# Mutating an antibody Fv against a PemK-like protein

The starting design was an antibody Fv that sat on a PemK-like protein from Hydrogenophilia, mainly through its first two heavy-chain loops. Every structure and binding effect described here, however plausible, was computed rather than measured.

Target sequence: MKEGDVVLAPFRFMDRVEKKLRPCIVIEADAVSVKVVFITSRKVDRAFETEVVLSDAEARLIGLDRASRVDFAKRDRIPRCEVKKVIGNISALPKSRLAGMFRAAKAAGLYDD

Starting design: VH: DVQLQESGPSLVKPSQTLSLTCSVTGDSIVNERWSWIRKFPGNRLEYMGYVGFFGGTLYNPSLKSRISITRDTSKNQYYLDLNSVTTEDTATYYCANDDLDYWGQGTLVTVSA VL: DIVLTQSPATLSVTPGNSVSLSCRASQSVGNKLHWYQQKSHESPRLLIKYASKLESGIPSRFSGSGSGTDFTLSINSVETEDFGMYFCQQSLSDIYTFGGGTKLEIK

Folding the sequences together gives this model.
Amino acid sequence: MKEGDVVLAPFRFMDRVEKKLRPCIVIEADAVSVKVVFITSRKVDRAFETEVVLSDAEARLIGLDRASRVDFAKRDRIPRCEVKKVIGNISALPKSRLAGMFRAAKAAGLYDD
Amino acid sequence: DVQLQESGPSLVKPSQTLSLTCSVTGDSIVNERWSWIRKFPGNRLEYMGYVGFFGGTLYNPSLKSRISITRDTSKNQYYLDLNSVTTEDTATYYCANDDLDYWGQGTLVTVSA
Amino acid sequence: DIVLTQSPATLSVTPGNSVSLSCRASQSVGNKLHWYQQKSHESPRLLIKYASKLESGIPSRFSGSGSGTDFTLSINSVETEDFGMYFCQQSLSDIYTFGGGTKLEIK
């Protein structure tokens, strides 16, 4: 797993009757864990400055099945063994979207202490 | 039209830090992962690590305690610092993109008293 | 670590003849094996990616084959400009590794 990979991982915040695999982008990886940002297919008609919306076509380039919203303010570190599958990589996106992701990550405080 | 160029000192004394710069033109460094590779006398190539889309890093475990790869997105540059060098760190150092299809010209760094 | 073993270490050939260079991986890398040429005082040059895909601008006398653990770079009708070092590289692991190289030299 490398930085930029799009992965599926189970959500573990709460005990729920049904757990769902959630798409995430890897923003840092080490031997035992990965730091990720979460992706949702909900409310894709607008985004905060900390978010990037991907169209249906763009989402499919990176292994998603529909328009999606990447939320750089919603980050977590998860054990590497809990990643179920690598489904794509953000390098397949247009450069304008990659530049937008950098701006959203900066706005979300990714480079702050 | 991506071009990479290494710069830095050609001679470093043992126990000092080897510091190199890679200047990238023709693309923004936020659009990819960027690597350092070195070639020892005797033609052995070693992948050292990368800095990625969001500033995340991956280091070869053989160098983990000594290596740092950083970047400056405003200058479109990324950097190698290798601490506590010995004569065994004498090599030609290359910067390259993640797919290793664009390489700098290489810079020979000699570690000698 | 995935170890790549190249053979032979040196290959002497008369221009016009054809050659094959071997790369063996210590474990399967699927098709994630790439070939580079490096001439004296130059940077490595990508020739073949994903075992068999010829890079743009590389002459068609170069070809690659194999999968899993055994890979071959073939040069049909070697030209004088082809002499130099050849390396294989795997990209299955997060930490890339390279073969020890094969030196192609004039006989």

H: and L: mark the antibody's heavy and light chains, and residues without a prefix belong to the target. Numbering is sequential along each chain.

In CDR-H2, H:Phe54 lay among Ile25, Ile27, Phe72, Ile90 and Met101, while the loop's backbone hydrogen-bonded to Glu3. CDR-H1 rested against the helical residues Lys95, Leu98 and Phe102. CDR-H3 and CDR-L3 met the target's N-terminus, and L:Asp94 also formed a salt bridge with Arg80. This design was the first baseline, meaning the best design so far, on which each round was built and against which it was judged.

Round 1. H:D98G + L:Y96H changed two partners of Lys2: the aspartate had formed a salt bridge with it, and the tyrosine had offered packing and a hydrogen bond. The variant's predicted affinity sank far below the baseline. No reliable bound arrangement emerged. Removing a negative charge and shrinking a ring beside the same lysine may have been too disruptive, but neither mutation was tested alone.

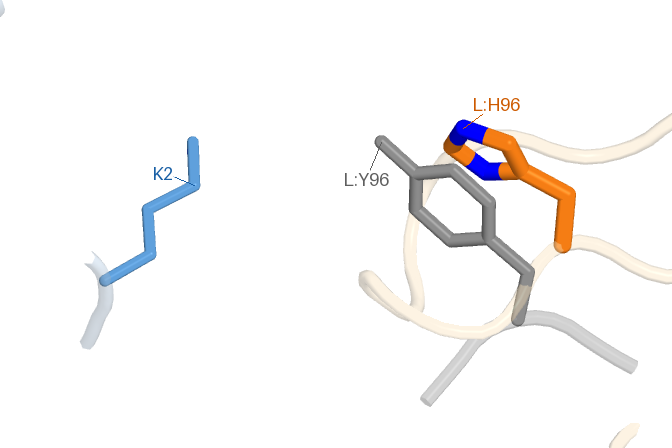
L:Y96H beside Lys2, with the old side chain in gray, the new one in orange and the target in blue. Each close-up shows one of several predicted models, with close polar atoms joined by dashes; some don't hold up in repeat predictions, and the text doesn't count them.

Round 2. Next came H:R33P + H:G52R + H:G55E + H:G56S. The arginine had lain against Lys2 and Glu3, H:Gly52 had grazed Glu3, and the other glycines had bonded to Glu3 through their backbones. In summary, the prediction was a large setback. The antibody could not be placed with confidence. Proline may have distorted CDR-H1, or the added side chains may have crowded CDR-H2.

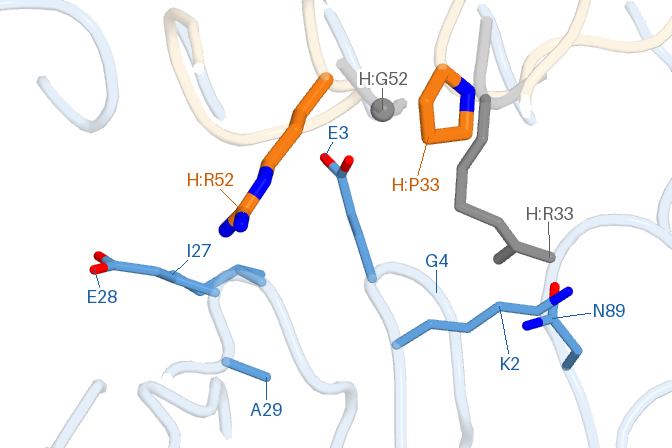
H:R33P + H:G52R, with target residues including Lys2, Glu3, Ile27 and Glu28.

Round 3. H:G56S was tried alone, at a glycine that had offered Glu3 only a backbone hydrogen bond. The modelled interaction gained strength over the baseline, and the mutation was carried forward. Serine kept that bond, added hydrogen bonds to Glu3 and the backbone of Ile27, and rested against Glu28. Its small hydroxyl group probably suited this polar edge, outweighing the loss of contacts from H:Phe54 to Met101 and from H:Gly55 to Glu3.

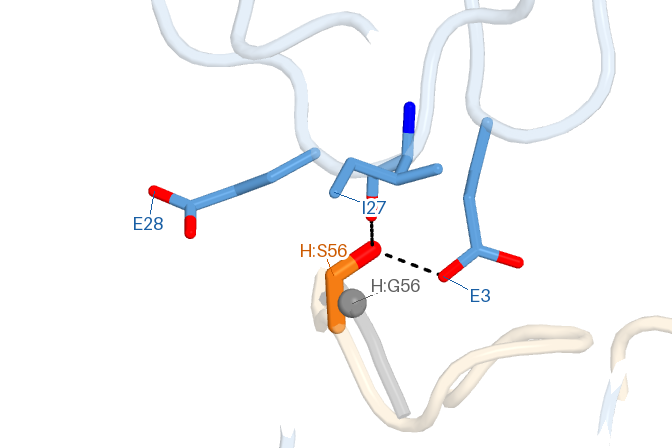
H:G56S with Glu3, Ile27 and Glu28.

Round 4. The mutations were H:N31L + H:F53Y + H:D99N + L:S93G. H:Asn31 had touched Lys95 and Leu98, and H:Phe53 had touched Glu3, Gly4, Ile90 and Ser91, while the other two had no lasting contact. Predicted affinity rose above the baseline, and all four were kept. Leucine extended its reach to Ala99, and tyrosine exchanged Ser91 for Leu98, although H:Asp98 lost its salt bridge with Lys2. Better nonpolar packing on the helix was a plausible reason, but no single mutation could take the credit.

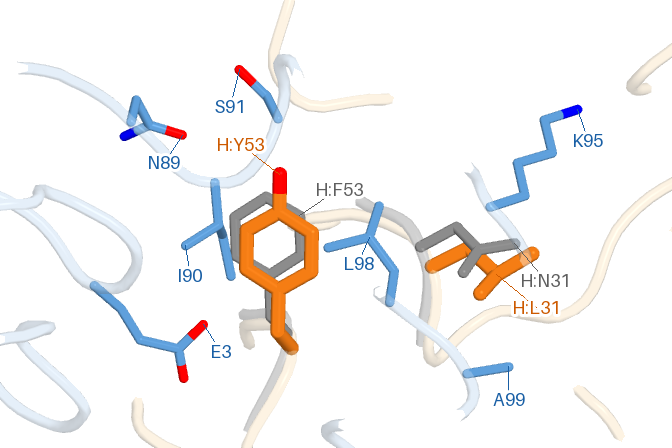
H:N31L + H:F53Y, with target residues including Glu3, Ile90, Lys95, Leu98 and Ala99.

Round 5. H:L58N replaced a leucine that had only brushed Lys2 and Ala29. The computed result was a neutral change, so the baseline stood. Asparagine still skimmed Ala29, and other contacts around Lys2 were reshuffled. The position seemed too peripheral for its polarity to matter much.

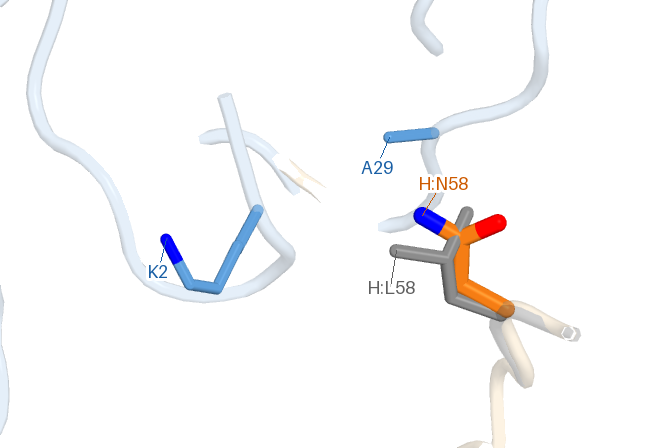
H:L58N with Lys2 and Ala29.

Round 6. H:F54Y + L:D94A altered two sites. The phenylalanine had nestled against Glu3, Ile27, Phe72, Ile90, Met101 and Leu110, and the aspartate had held Met1 and Arg80. The predicted interaction lost strength against the baseline, and the pair was dropped. Tyrosine stayed in the pocket, trading Met101 for Ala105, while alanine touched only Lys2. The cost could have come from a hydroxyl in oily surroundings, from losing the aspartate's salt bridge and hydrogen bond, or from both.

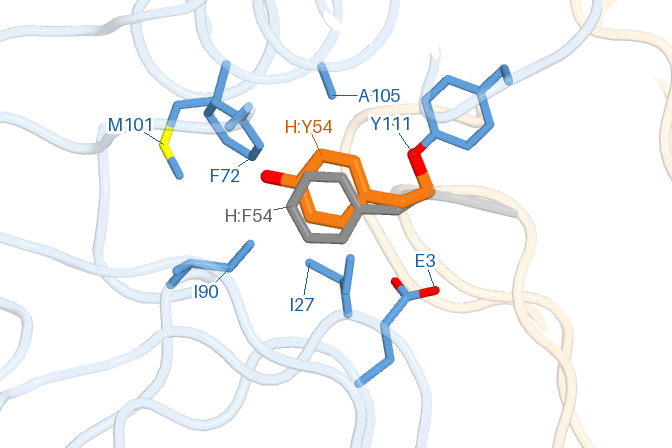
H:F54Y, with target residues including Ile27, Phe72, Ile90, Met101 and Ala105.

Round 7. L:K53T changed a CDR-L2 lysine that had no persistent contact with the target. Expected affinity stayed level with the baseline, and the mutation was not kept. Threonine did not engage the target either, so the lost charge probably lay too far away to matter.

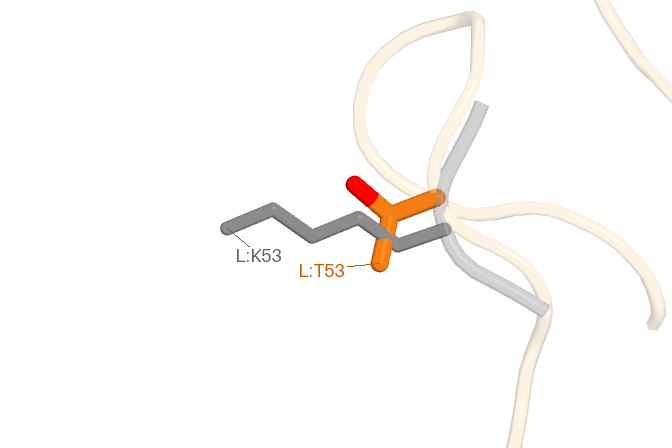
L:K53T, with no target residue near enough to be drawn.

Round 8. H:V30W put tryptophan in place of a valine that had leaned on Phe102. The prediction amounted to a large setback, and valine stayed. Tryptophan still met Phe102, but the framework residue H:Thr73 no longer did. The bulky indole may have disturbed a snug fit there, although new CDR-H2 contacts also appeared, and the contacts alone did not explain so large a drop.

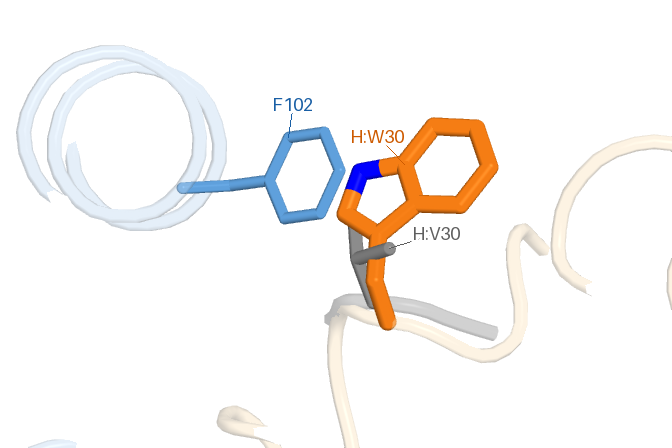
H:V30W with Phe102.

Round 9. H:S56G removed the serine that had hydrogen-bonded to Glu3 and the Ile27 backbone and touched Glu28. The modelled interaction was weaker than the baseline's, so serine remained. Glycine retained only the backbone bond to Glu3. This mirrored round 3 and supported the idea that the hydroxyl made useful bonds.

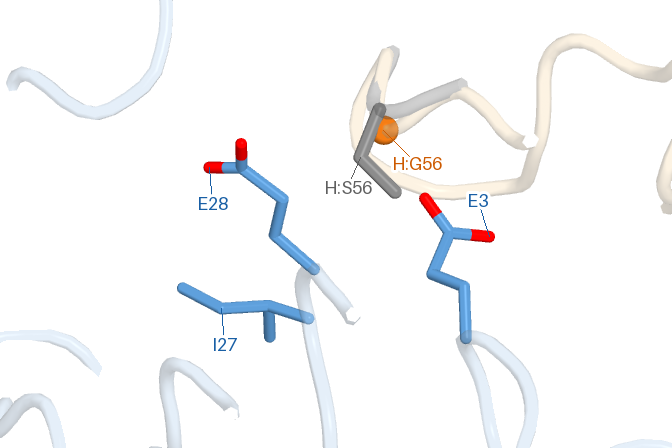
H:S56G with Glu3, Ile27 and Glu28.

Round 10. H:E32D + H:L58N shortened a glutamate with no steady target contact and again replaced the leucine that grazed Lys2 and Ala29. Predicted affinity climbed above the baseline, and both mutations were carried forward. Neither new residue held the target. Around Lys2, however, L:Ser91 gained a backbone hydrogen bond, H:Arg33 gained packing, and L:Tyr96 swapped its hydrogen bond for packing. Since H:L58N alone had been neutral, H:E32D or the combination may have acted indirectly on loop shape.

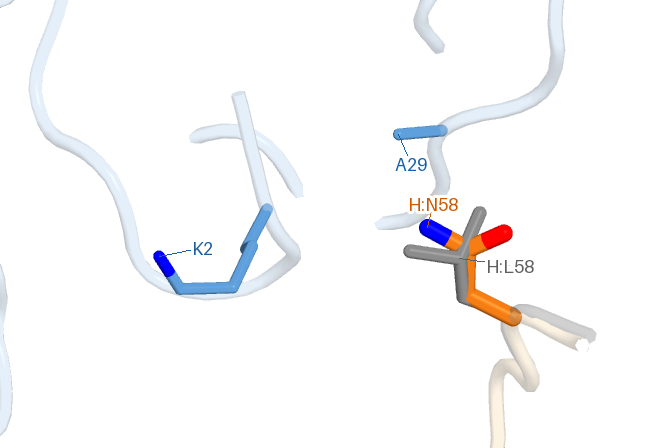
H:L58N, one mutation of the pair, with Lys2 and Ala29.

Round 11. H:F54E substituted glutamate for the ring lying against Glu3, Ile27, Phe72, Ile90 and Leu110. In short, it was a large predicted setback, and it was discarded. No dependable binding geometry was found. A carboxylate was probably costly to bury in this hydrophobic pocket, especially near the acidic Glu3.

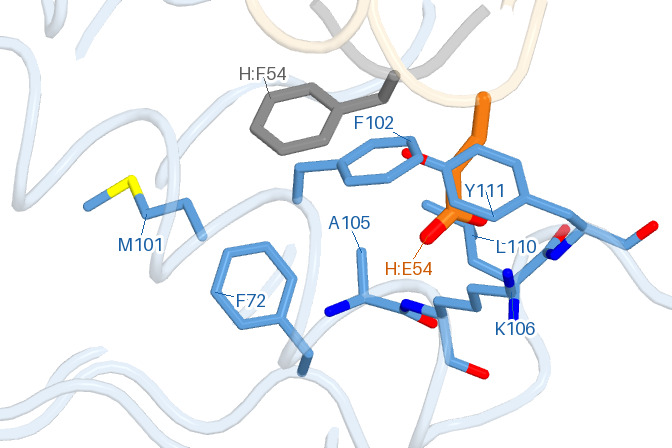
H:F54E laid onto the earlier design's pose, with target residues including Phe72, Met101, Ala105 and Leu110.

Round 12. H:G52N added a side chain where glycine had made only glancing contact with Glu3. The computed interaction lost a great deal of strength against the baseline, and glycine stayed. The variant had no trustworthy placement on the target. The loop likely needed glycine's small size or backbone freedom, which would also fit round 2, where arginine occupied this position.

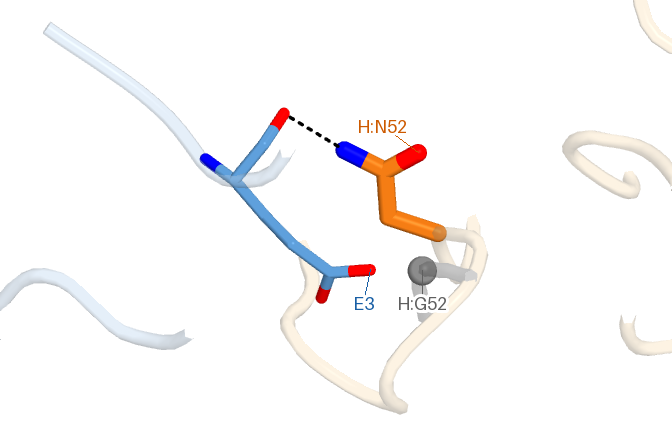
H:G52N with Glu3.

Round 13. H:S56L + L:L92Q replaced the serine bonded to Glu3 and Ile27, along with a leucine that scarcely reached Lys2. Predicted affinity fell far below the baseline, and neither mutation was kept. H:Leu56 pressed against Ile27 and Glu28 without hydrogen bonds, L:Gln92 made no stable contact, and L:Ser91 lost its bond to Lys2. A greasy side chain on the polar edge was a likely cause, though the light-chain mutation may have contributed.

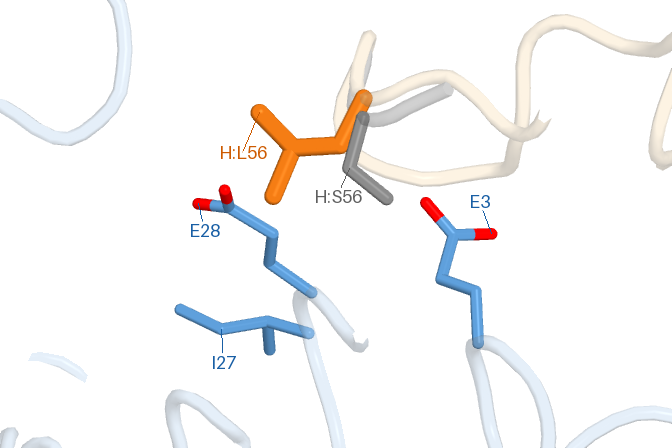
H:S56L with Glu3, Ile27 and Glu28.

Round 14. H:Y50D removed a tyrosine that had lain against Lys2 and Glu3 and hydrogen-bonded to the Glu3 backbone. The prediction came out as a neutral change, leaving the baseline in place. Aspartate made no lasting contact, but H:Arg33 formed a salt bridge with Glu3, and L:Tyr96 regained its hydrogen bond to Lys2. These neighbours may have compensated for the missing ring.

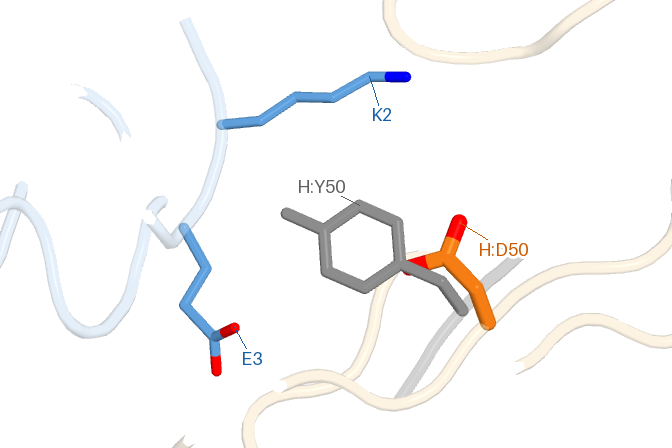
H:Y50D with Lys2 and Glu3.

Round 15. The mutations were H:L31S + H:S56G + H:N58G + H:N99D. The leucine had covered Lys95, Leu98 and Ala99, the serine had engaged Glu3, Ile27 and Glu28, and neither asparagine had held the target. The modelled interaction lost strength against the baseline, and the set was dropped. H:Ser31 reached only Lys95, and H:Gly56 kept only its backbone bond to Glu3. H:S56G had already been unfavorable alone, so any added cost from thinner helix packing remained uncertain.

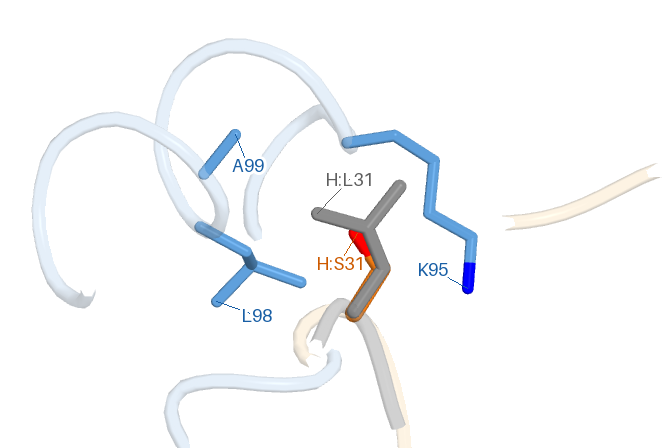
H:L31S with Lys95, Leu98 and Ala99.

The best design overall came from round 10. It carried H:N31L + H:E32D + H:F53Y + H:G56S + H:L58N + H:D99N + L:S93G and was predicted to bind far better than the start, with a confidently modelled interface.

Final design: VH: DVQLQESGPSLVKPSQTLSLTCSVTGDSIVLDRWSWIRKFPGNRLEYMGYVGYFGSTNYNPSLKSRISITRDTSKNQYYLDLNSVTTEDTATYYCANDNLDYWGQGTLVTVSA VL: DIVLTQSPATLSVTPGNSVSLSCRASQSVGNKLHWYQQKSHESPRLLIKYASKLESGIPSRFSGSGSGTDFTLSINSVETEDFGMYFCQQSLGDIYTFGGGTKLEIK

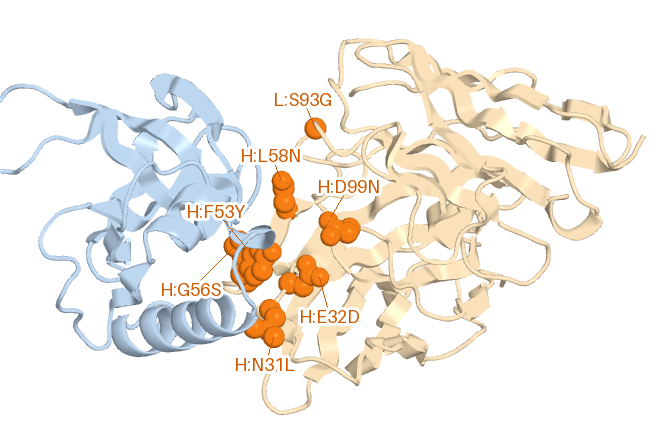
The whole final complex, with the target in pale blue, the binder in pale orange and the side chains that differ from the start as orange spheres.

What did this target want from a binder? The predictions favored an interface centred on CDR-H2, with phenylalanine at H:54 in the hydrophobic pocket, an aromatic ring at H:53 against Ile90, and glycine at H:52. The clearest single gain was serine at H:56, a small side chain able to hydrogen-bond to Glu3 and the Ile27 backbone.

Along the helix, they favored compact valine at H:30 beside Phe102 and, as part of a group of mutations, leucine at H:31. Salt bridges from H:Asp27 to Lys95 and from L:Asp94 to Arg80 remained in the best design, though neither was tested alone. H:50, H:58 and L:53 each tolerated a substitution.

The predictions argued against a negative charge at H:54, great bulk at H:30, added side chains at H:52 and loss of the hydroxyl at H:56. They also disfavored stripping H:Asp98 and L:Tyr96 together from around Lys2.